Designing a minibinder against L-rhamnose mutarotase

A tryptophan marks this site on bacterial L-rhamnose mutarotase, lying among helices that carry both nonpolar and charged side chains. The binder is a 90-residue minibinder that meets the site with its second and third helices and the loop between them. All structures and binding effects described here are predicted by computer, and none has been measured.

Target sequence: MQRFMLMLDLKNESKLIQTYENYHQNIPAEIAESIRASGIESMEIYRFENRLVMEIVAHDHFDFEEKSKLDASNEKVQAWEQLMSQFQQVIPGTPEGVKWVLTKQIFKL

Starting binder: QTLKELIGELKGVAESFAEKPKVPILSIAIEWLREMVEENDPDGNIDIMLNFIEQMLKEADGKHKKKLEKVKKKFEKMKKEVEAAASASQ

Folding the sequences together gives this model.
């Protein structure tokens, strides 16, 4: 199993933050299916203020580049990303073409 | 309220010119938002719809542009009504 922690911001507007959370109460089945088909076993999103933290637990064969290719050819995923982009803003220092920035583990007890 | 019906109207306009490059993707997103819009979050959903309309206007021509402008004005009116109601409750 692989474990990843990623970060992204929401636009700092309370209406948009609340709407974003509401949309995640019941995500479209096609989106959940796409995530699992990529090799992700669990995905959890946490929020503090306008900052999001996402934990992904994935199978050993999971690869971010392969997921990106699958997403690019899936119209349902592309539509979901278009909708989510209305709420999101990249964190300063995020590389070009990246939304969810991968974090570095600096400690493990 | 009529937000769900108005989103359906926008979906219908988007479907009428779905062969433009971005319109099929936006049409799917609009339908998902229409299905998710309950009695919650009318202001946020209106702003999202206005943004989708602006994206479609960049690809629209002639009569599709006029249809989009009509629907845009309906969303703008609804936004002002919601804002007025929120201010009155403060």
């Amino acid at each position: 199993m692989q474990r990843f922690m990623l970060m992204l911001d929401l636009k700092n507007e309370s209406k948009l933050i609340q709407t974003y959370e509401n949309y995640h109460q019941n995500i479209p089945a096609e989106i959940a299916e796409s995530i699992r088909a990529s090799g992700i076993e669990s995905m959890e999103i946490y929020r503090f203020e306008n900052r999001l933290v996402m934990e992904i637990v994935a199978h050993d064969h999971f690869d971010f580049e392969e997921k990106s290719k699958l997403d690019a050819s899936n119209e349902k995923v592309q539509a979901w990303e278009q909708l989510m982009s209305q709420f999101q803003q990249v964190i300063p220092g995020t590389p070009e073409g990246v939304k969810w920035v991968l974090t570095k583990q600096i400690f493990k007890l | 309220q009529t937000l769900k019906e108005l989103i359906g109207e926008l979906k219908g306009v988007a479907e009428s010119f779905a062969e433009k490059p971005k319109v099929p993707i936006l049409s799917i997103a609009i339908e998902w938002l229409r299905e998710m819009v309950e009695e919650n979050d009318p202001d946020g959903n209106i702003d999202i719809m206005l943004n989708f309309i602006e994206q479609m206007l960049k690809e629209a021509d002639g009569k599709h542009k006029k249809k989009l402008e009509k629907v845009k004005k309906k969303f703008e009116k609804m936004k002002k009504e919601v804002e007025a109601a929120a201010s009155a409750s403060q």

Each design makes one mutation in the running best, which is initially the starting binder, and is ranked against it.

What does D41T do in the binder's loop?

Prediction: The ranking hardly moves, and D41 stays. The aspartate hydrogen-bonds to target N22, whereas threonine only grazes that residue, which suggests that this bond contributes little.

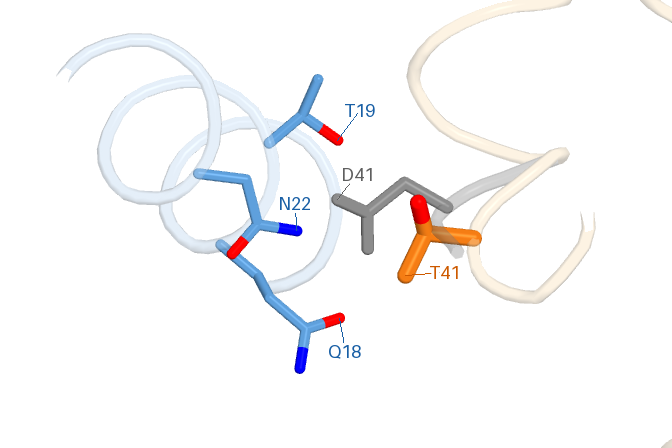
D41T is shown near target Q18, T19 and N22, with the old side chain in gray, the new one in orange and target residues in blue. In every panel, a dashed line is a polar contact in that particular model; a bond that most other predictions lack is treated as absent in the text.

How does N51S, in the binder's third helix, compare?

Prediction: It ranks about level with the running best and is not kept. Asparagine both rests against target Q86 and hydrogen-bonds to it. The smaller serine gives up the packing but preserves the bond, which may be enough here.

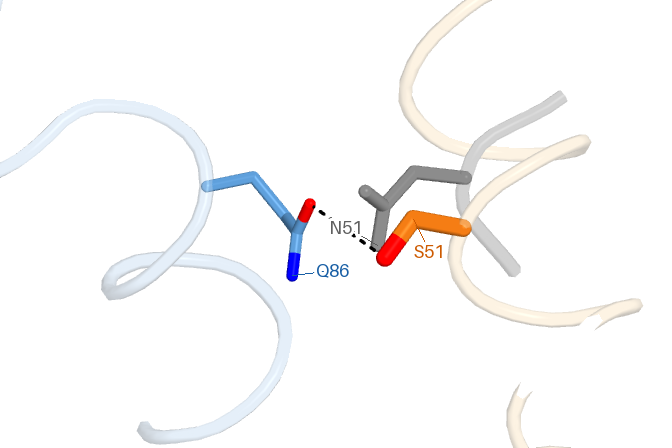
N51S is shown beside target Q86.

What follows from P24K in the second helix?

Prediction: This design ranks far better and becomes the running best. Proline has no lasting contact with the target, while lysine lies against target E75 and forms a salt bridge with it. Pairing opposite charges is a likely source of the gain. Replacing proline, which restricts the backbone, could also help the helix.

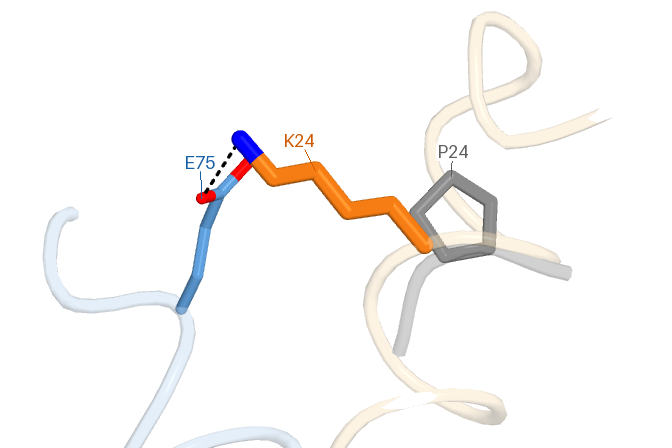
P24K is shown with target E75.

How does A29Q fare in the same helix?

Prediction: It ranks worse, so alanine stays. Binder A29 sits against target A79. Glutamine keeps that contact, hydrogen-bonds to the A79 backbone and reaches target L83. Some contacts appear elsewhere, but binder I25, L26 and N51 lose their packing against target Q78, Q82 and Q86, respectively. The longer side chain probably shifts helices that fit closely around alanine.

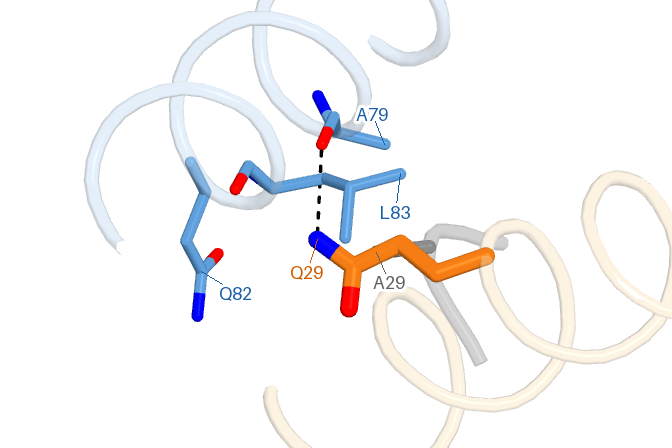
A29Q is shown among target A79, Q82 and L83.

What happens with D41N in the loop?

Prediction: There is no real change in rank, and the mutation is set aside. In the running best, D41 hydrogen-bonds to target T19. Asparagine bonds to both Q18 and T19, while binder E38 and D43 gain contact with target N22 and K15. These additions bring no evident benefit, perhaps because polar groups here are equally well served by water.

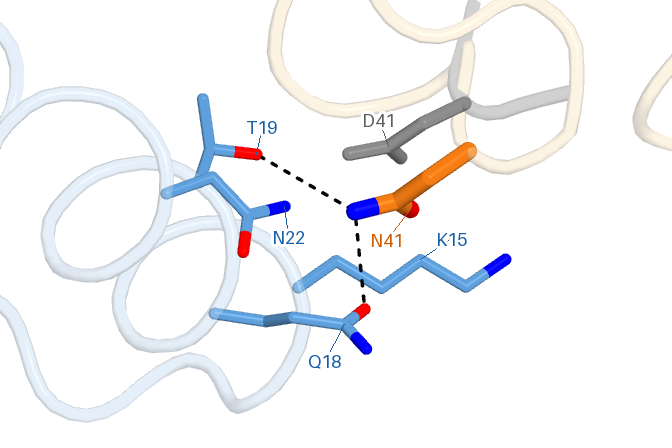
D41N is shown with target K15, Q18, T19 and N22.

Where does I25T, in the second helix, rank?

Prediction: Worse than the running best, which keeps I25. Both side chains touch target Q78 and A79, so the contact partners do not explain the difference. Threonine is smaller and more polar, and may cover this patch less effectively.

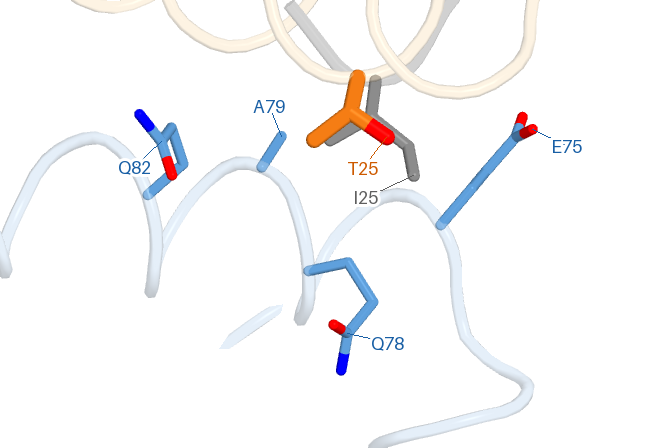
I25T is shown near target E75, Q78, A79 and Q82.

What is the effect of F52W in the third helix?

Prediction: The design ranks worse and is dropped. Phenylalanine lies against target L83 and Q86, and tryptophan extends that reach to Q82. Binder D43 gains contact with target T19, but binder L33 loses its packing against L83 and binder N51 against Q86. The larger ring seems to fit at its neighbors' expense.

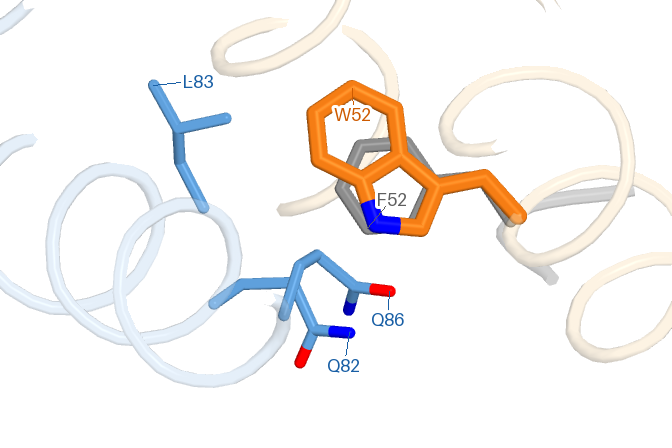
F52W is shown beside target Q82, L83 and Q86.

How does I28V, in the second helix, turn out?

Prediction: Valine ranks worse, and isoleucine remains. Binder I28 spans target E75 and A79, whereas valine, shorter by one carbon, reaches only A79. That extra reach probably matters.

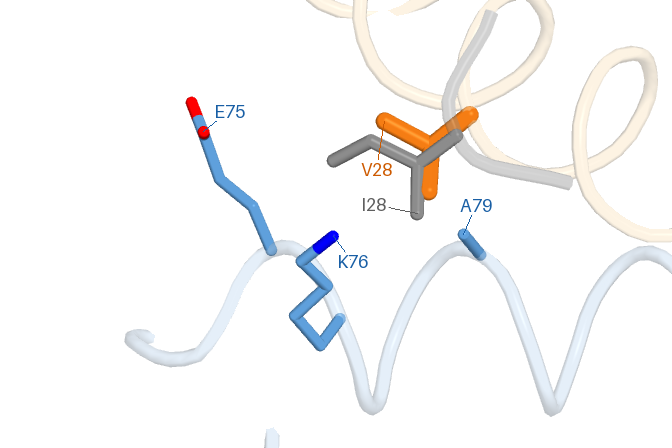
I28V is shown with target E75, K76 and A79.

What does M36S do later in that helix?

Prediction: The two designs rank about alike, so M36 stays. Methionine's packing against target Y23 gives way to a hydrogen bond from serine. Binder K24 and L33 also lose their packing against target E75 and L83. Tyrosine offers both a ring and a hydroxyl, and the new polar contact may offset the losses.

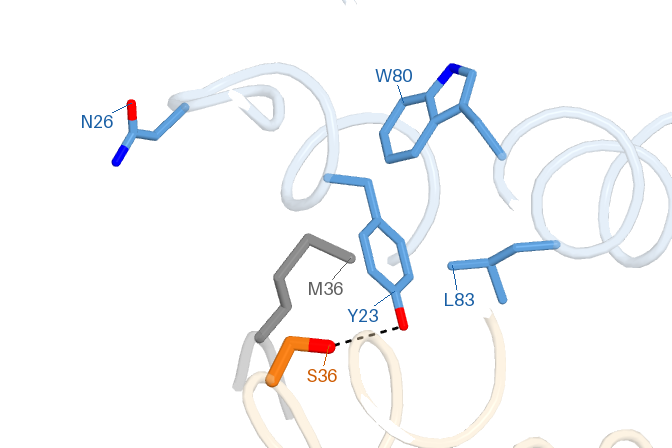
M36S is shown among target Y23, N26, W80 and L83.

How does I48L compare in the third helix?

Prediction: It ranks worse and is not carried forward. Isoleucine nestles against target Q86 and F87. Leucine keeps both, and adds contact with target Y23 and a backbone hydrogen bond to Q86, while binder Q55 loses its hydrogen bond to target Q82. The contacts give no clear explanation, though different branching may change how the helix sits.

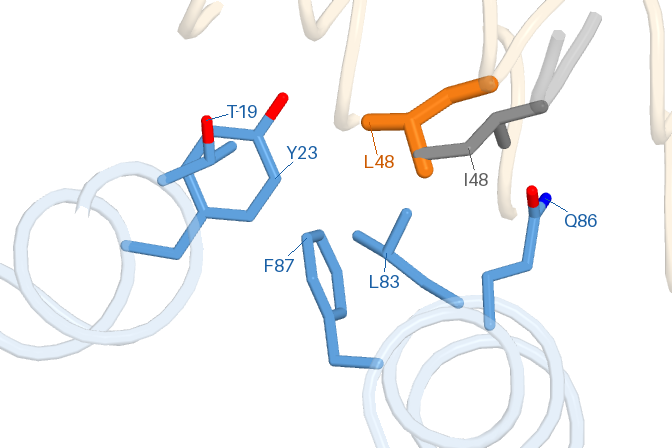
I48L is shown with target T19, Y23, L83, Q86 and F87.

What about I48W at the same position?

Prediction: Tryptophan also ranks worse, leaving I48 in place. It still meets target Q86 and F87, but binder N51 loses both its hydrogen bond and its packing with Q86, and binder F52 parts from Q86 too. The bulky ring plausibly pushes this stretch of helix away from the target.

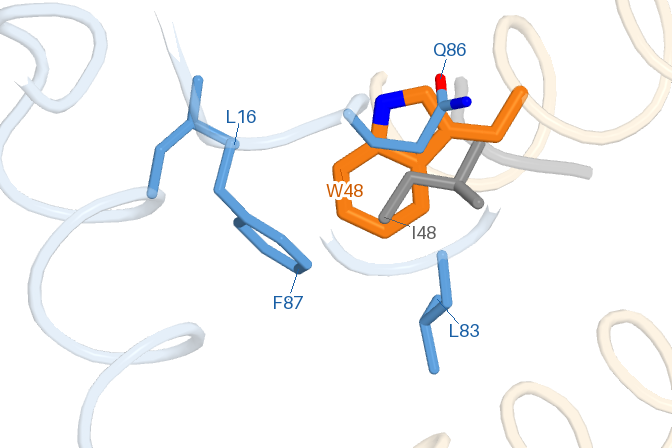
I48W is shown near target L16, L83, Q86 and F87.

What follows from M36F in the second helix?

Prediction: The rank is essentially unchanged, and methionine is retained. Phenylalanine leans on target Y23 as methionine does. Together with the serine result, this suggests a position tolerant of both size and polarity.

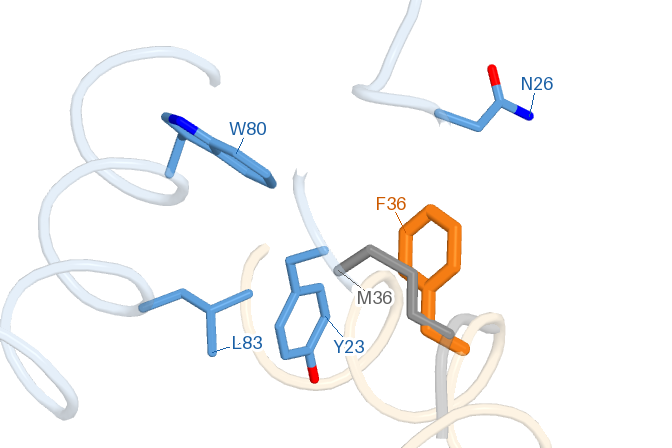
M36F is shown beside target Y23, N26, W80 and L83.

How does D43E fare at the start of the third helix?

Prediction: It ranks better and joins P24K in the running best. Aspartate only brushes target K15, and glutamate has no persistent target contact in this design, so the contacts do not account for the gain. Glutamate generally favors helices more than aspartate does, which is one possible reason.

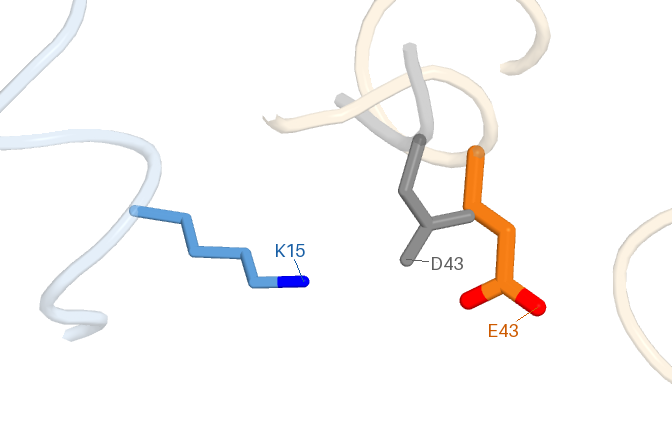
D43E is shown with target K15.

What happens with G44V, one position along?

Prediction: The design ranks better, and the running best now carries G44V as well. Glycine makes no stable contact, while valine settles against target K15, L16 and T19. Binder I28 gains contact with target K76. Target N22 gains packing from binder M36 and a backbone hydrogen bond with binder E39, but loses its bond to binder E38, and binder L33 leaves target L83. Valine probably fills a space that glycine leaves empty, and may also make the helix less flexible.

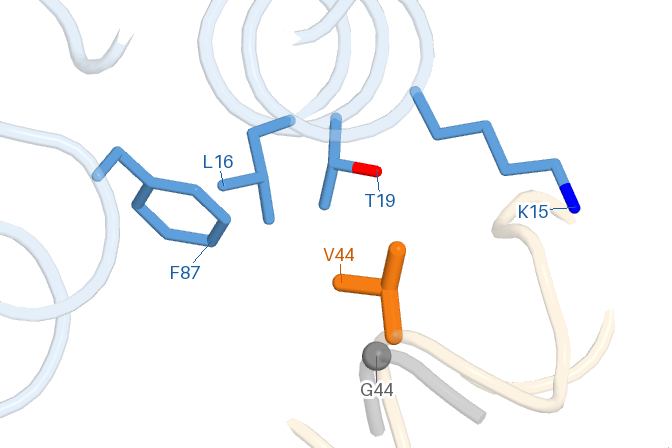
G44V is shown among target K15, L16, T19 and F87.

Where does N40Q, in the loop, rank?

Prediction: It comes out worse, so N40 stays. Asparagine touches target T19 and hydrogen-bonds to target N22. Glutamine does both and also presses against N22, while binder M36 loses its contact there. The longer amide may crowd an arrangement that suits the shorter one.

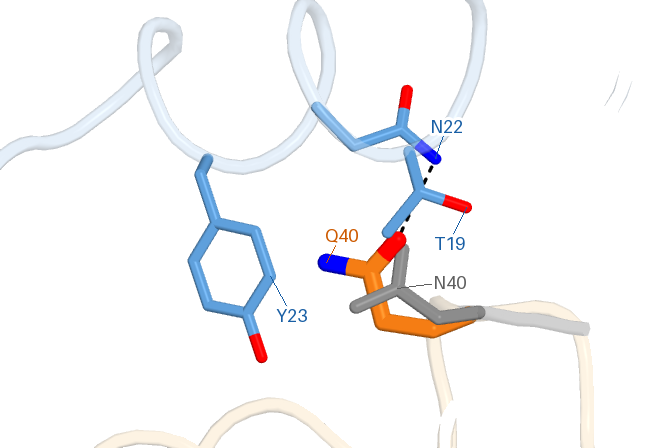
N40Q is shown near target T19, N22 and Y23.

What is the effect of Q55E in the third helix?

Prediction: The ranking holds about steady, and the running best is unchanged. Glutamine hydrogen-bonds to target Q82, whereas glutamate finds no regular partner. Binder I48 and N51 also lose packing against target L83 and Q86. The bond to Q82 therefore appears dispensable.

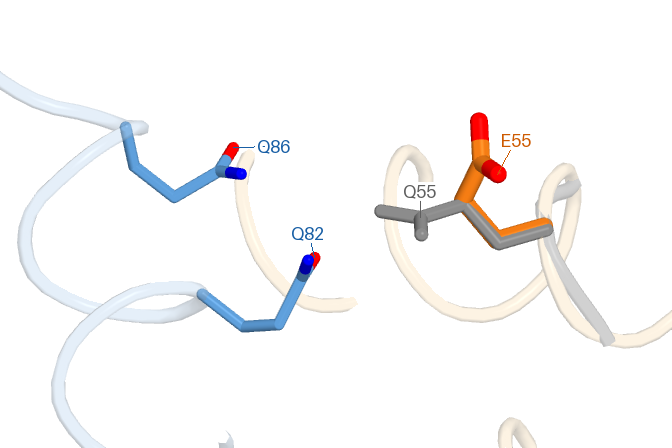
Q55E is shown beside target Q82 and Q86.

How does D41E turn out in the loop?

Prediction: Glutamate ranks worse, and aspartate is kept. In the current running best, D41 lies against target K15 and forms a salt bridge with it. Glutamate keeps the contact but loses the bridge, perhaps because its extra carbon misplaces the charge. Threonine and asparagine were tolerated in earlier designs, where D41 had no such bridge to lose.

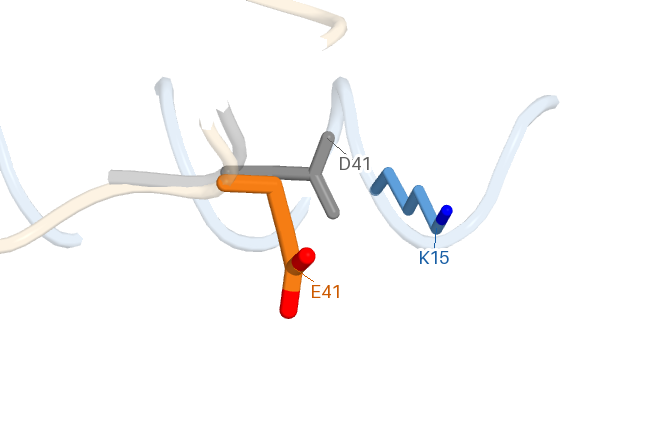
D41E is shown with target K15.

What does W32Y do in the second helix?

Prediction: It ranks about the same, and W32 stays. The binder's tryptophan contacts target P28, I31, K76, A79 and W80. Tyrosine keeps P28, A79 and W80, and trades I31 and K76 for packing and a hydrogen bond with target E30. The new polar contact may make up for the smaller ring.

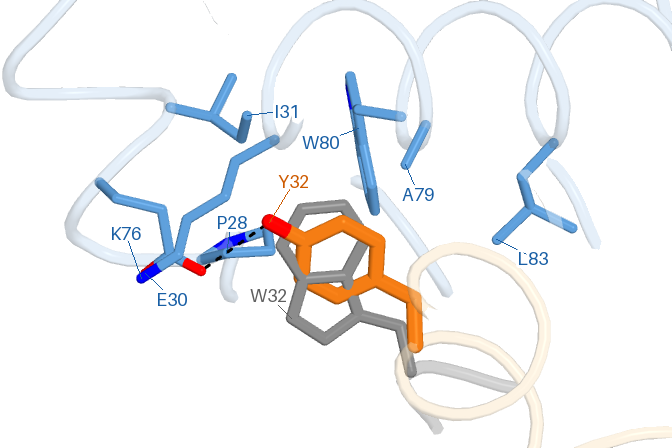
W32Y is shown among target P28, E30, I31, K76, A79 and W80.

The best design overall combines P24K, D43E and G44V. It ranks far better than the start, and its interface is predicted with confidence. In this model, binder E43 joins D41 in forming a salt bridge with target K15.

Final binder: QTLKELIGELKGVAESFAEKPKVKILSIAIEWLREMVEENDPEVNIDIMLNFIEQMLKEADGKHKKKLEKVKKKFEKMKKEVEAAASASQ

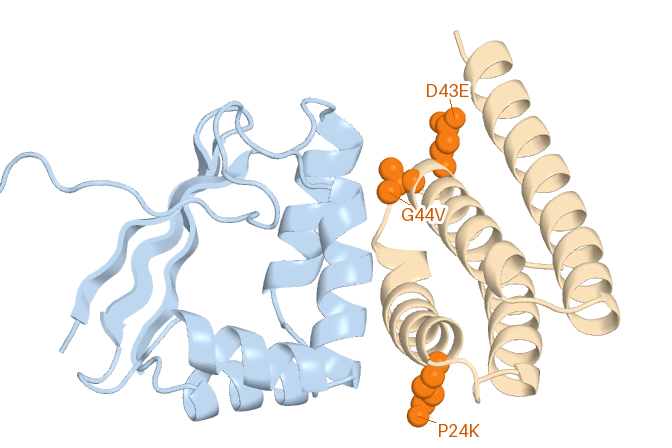
The whole final complex is shown with the target in pale blue, the binder in pale orange and the side chains that differ from the start as orange spheres.

The predictions favor a closely fitted nonpolar center with complementary charges on either side. On the binder's second helix, that means isoleucines at 25 and 28 and a small alanine at 29 around target A79, plus an aromatic ring at 32, tryptophan or tyrosine, against target P28 and W80. On the third helix, they favor valine at 44 against target K15, L16 and T19, with isoleucine at 48 and phenylalanine at 52 over the patch formed by target L83, Q86 and F87.

Around that center, the predictions favor lysine at binder position 24 facing target E75, asparagine at 40 facing target N22, and aspartate at 41 and glutamate at 43 near target K15. Binder positions 36, 51 and 55 tolerate the substitutions tried. The changes to avoid are smaller side chains at 25 and 28, more bulk at 29, 48 and 52, leucine at 48, and longer side chains at 40 and 41. Several of these add contacts and still rank worse, so predicted binding seems to depend more on how a side chain fits with its neighbors than on how much of the target it touches.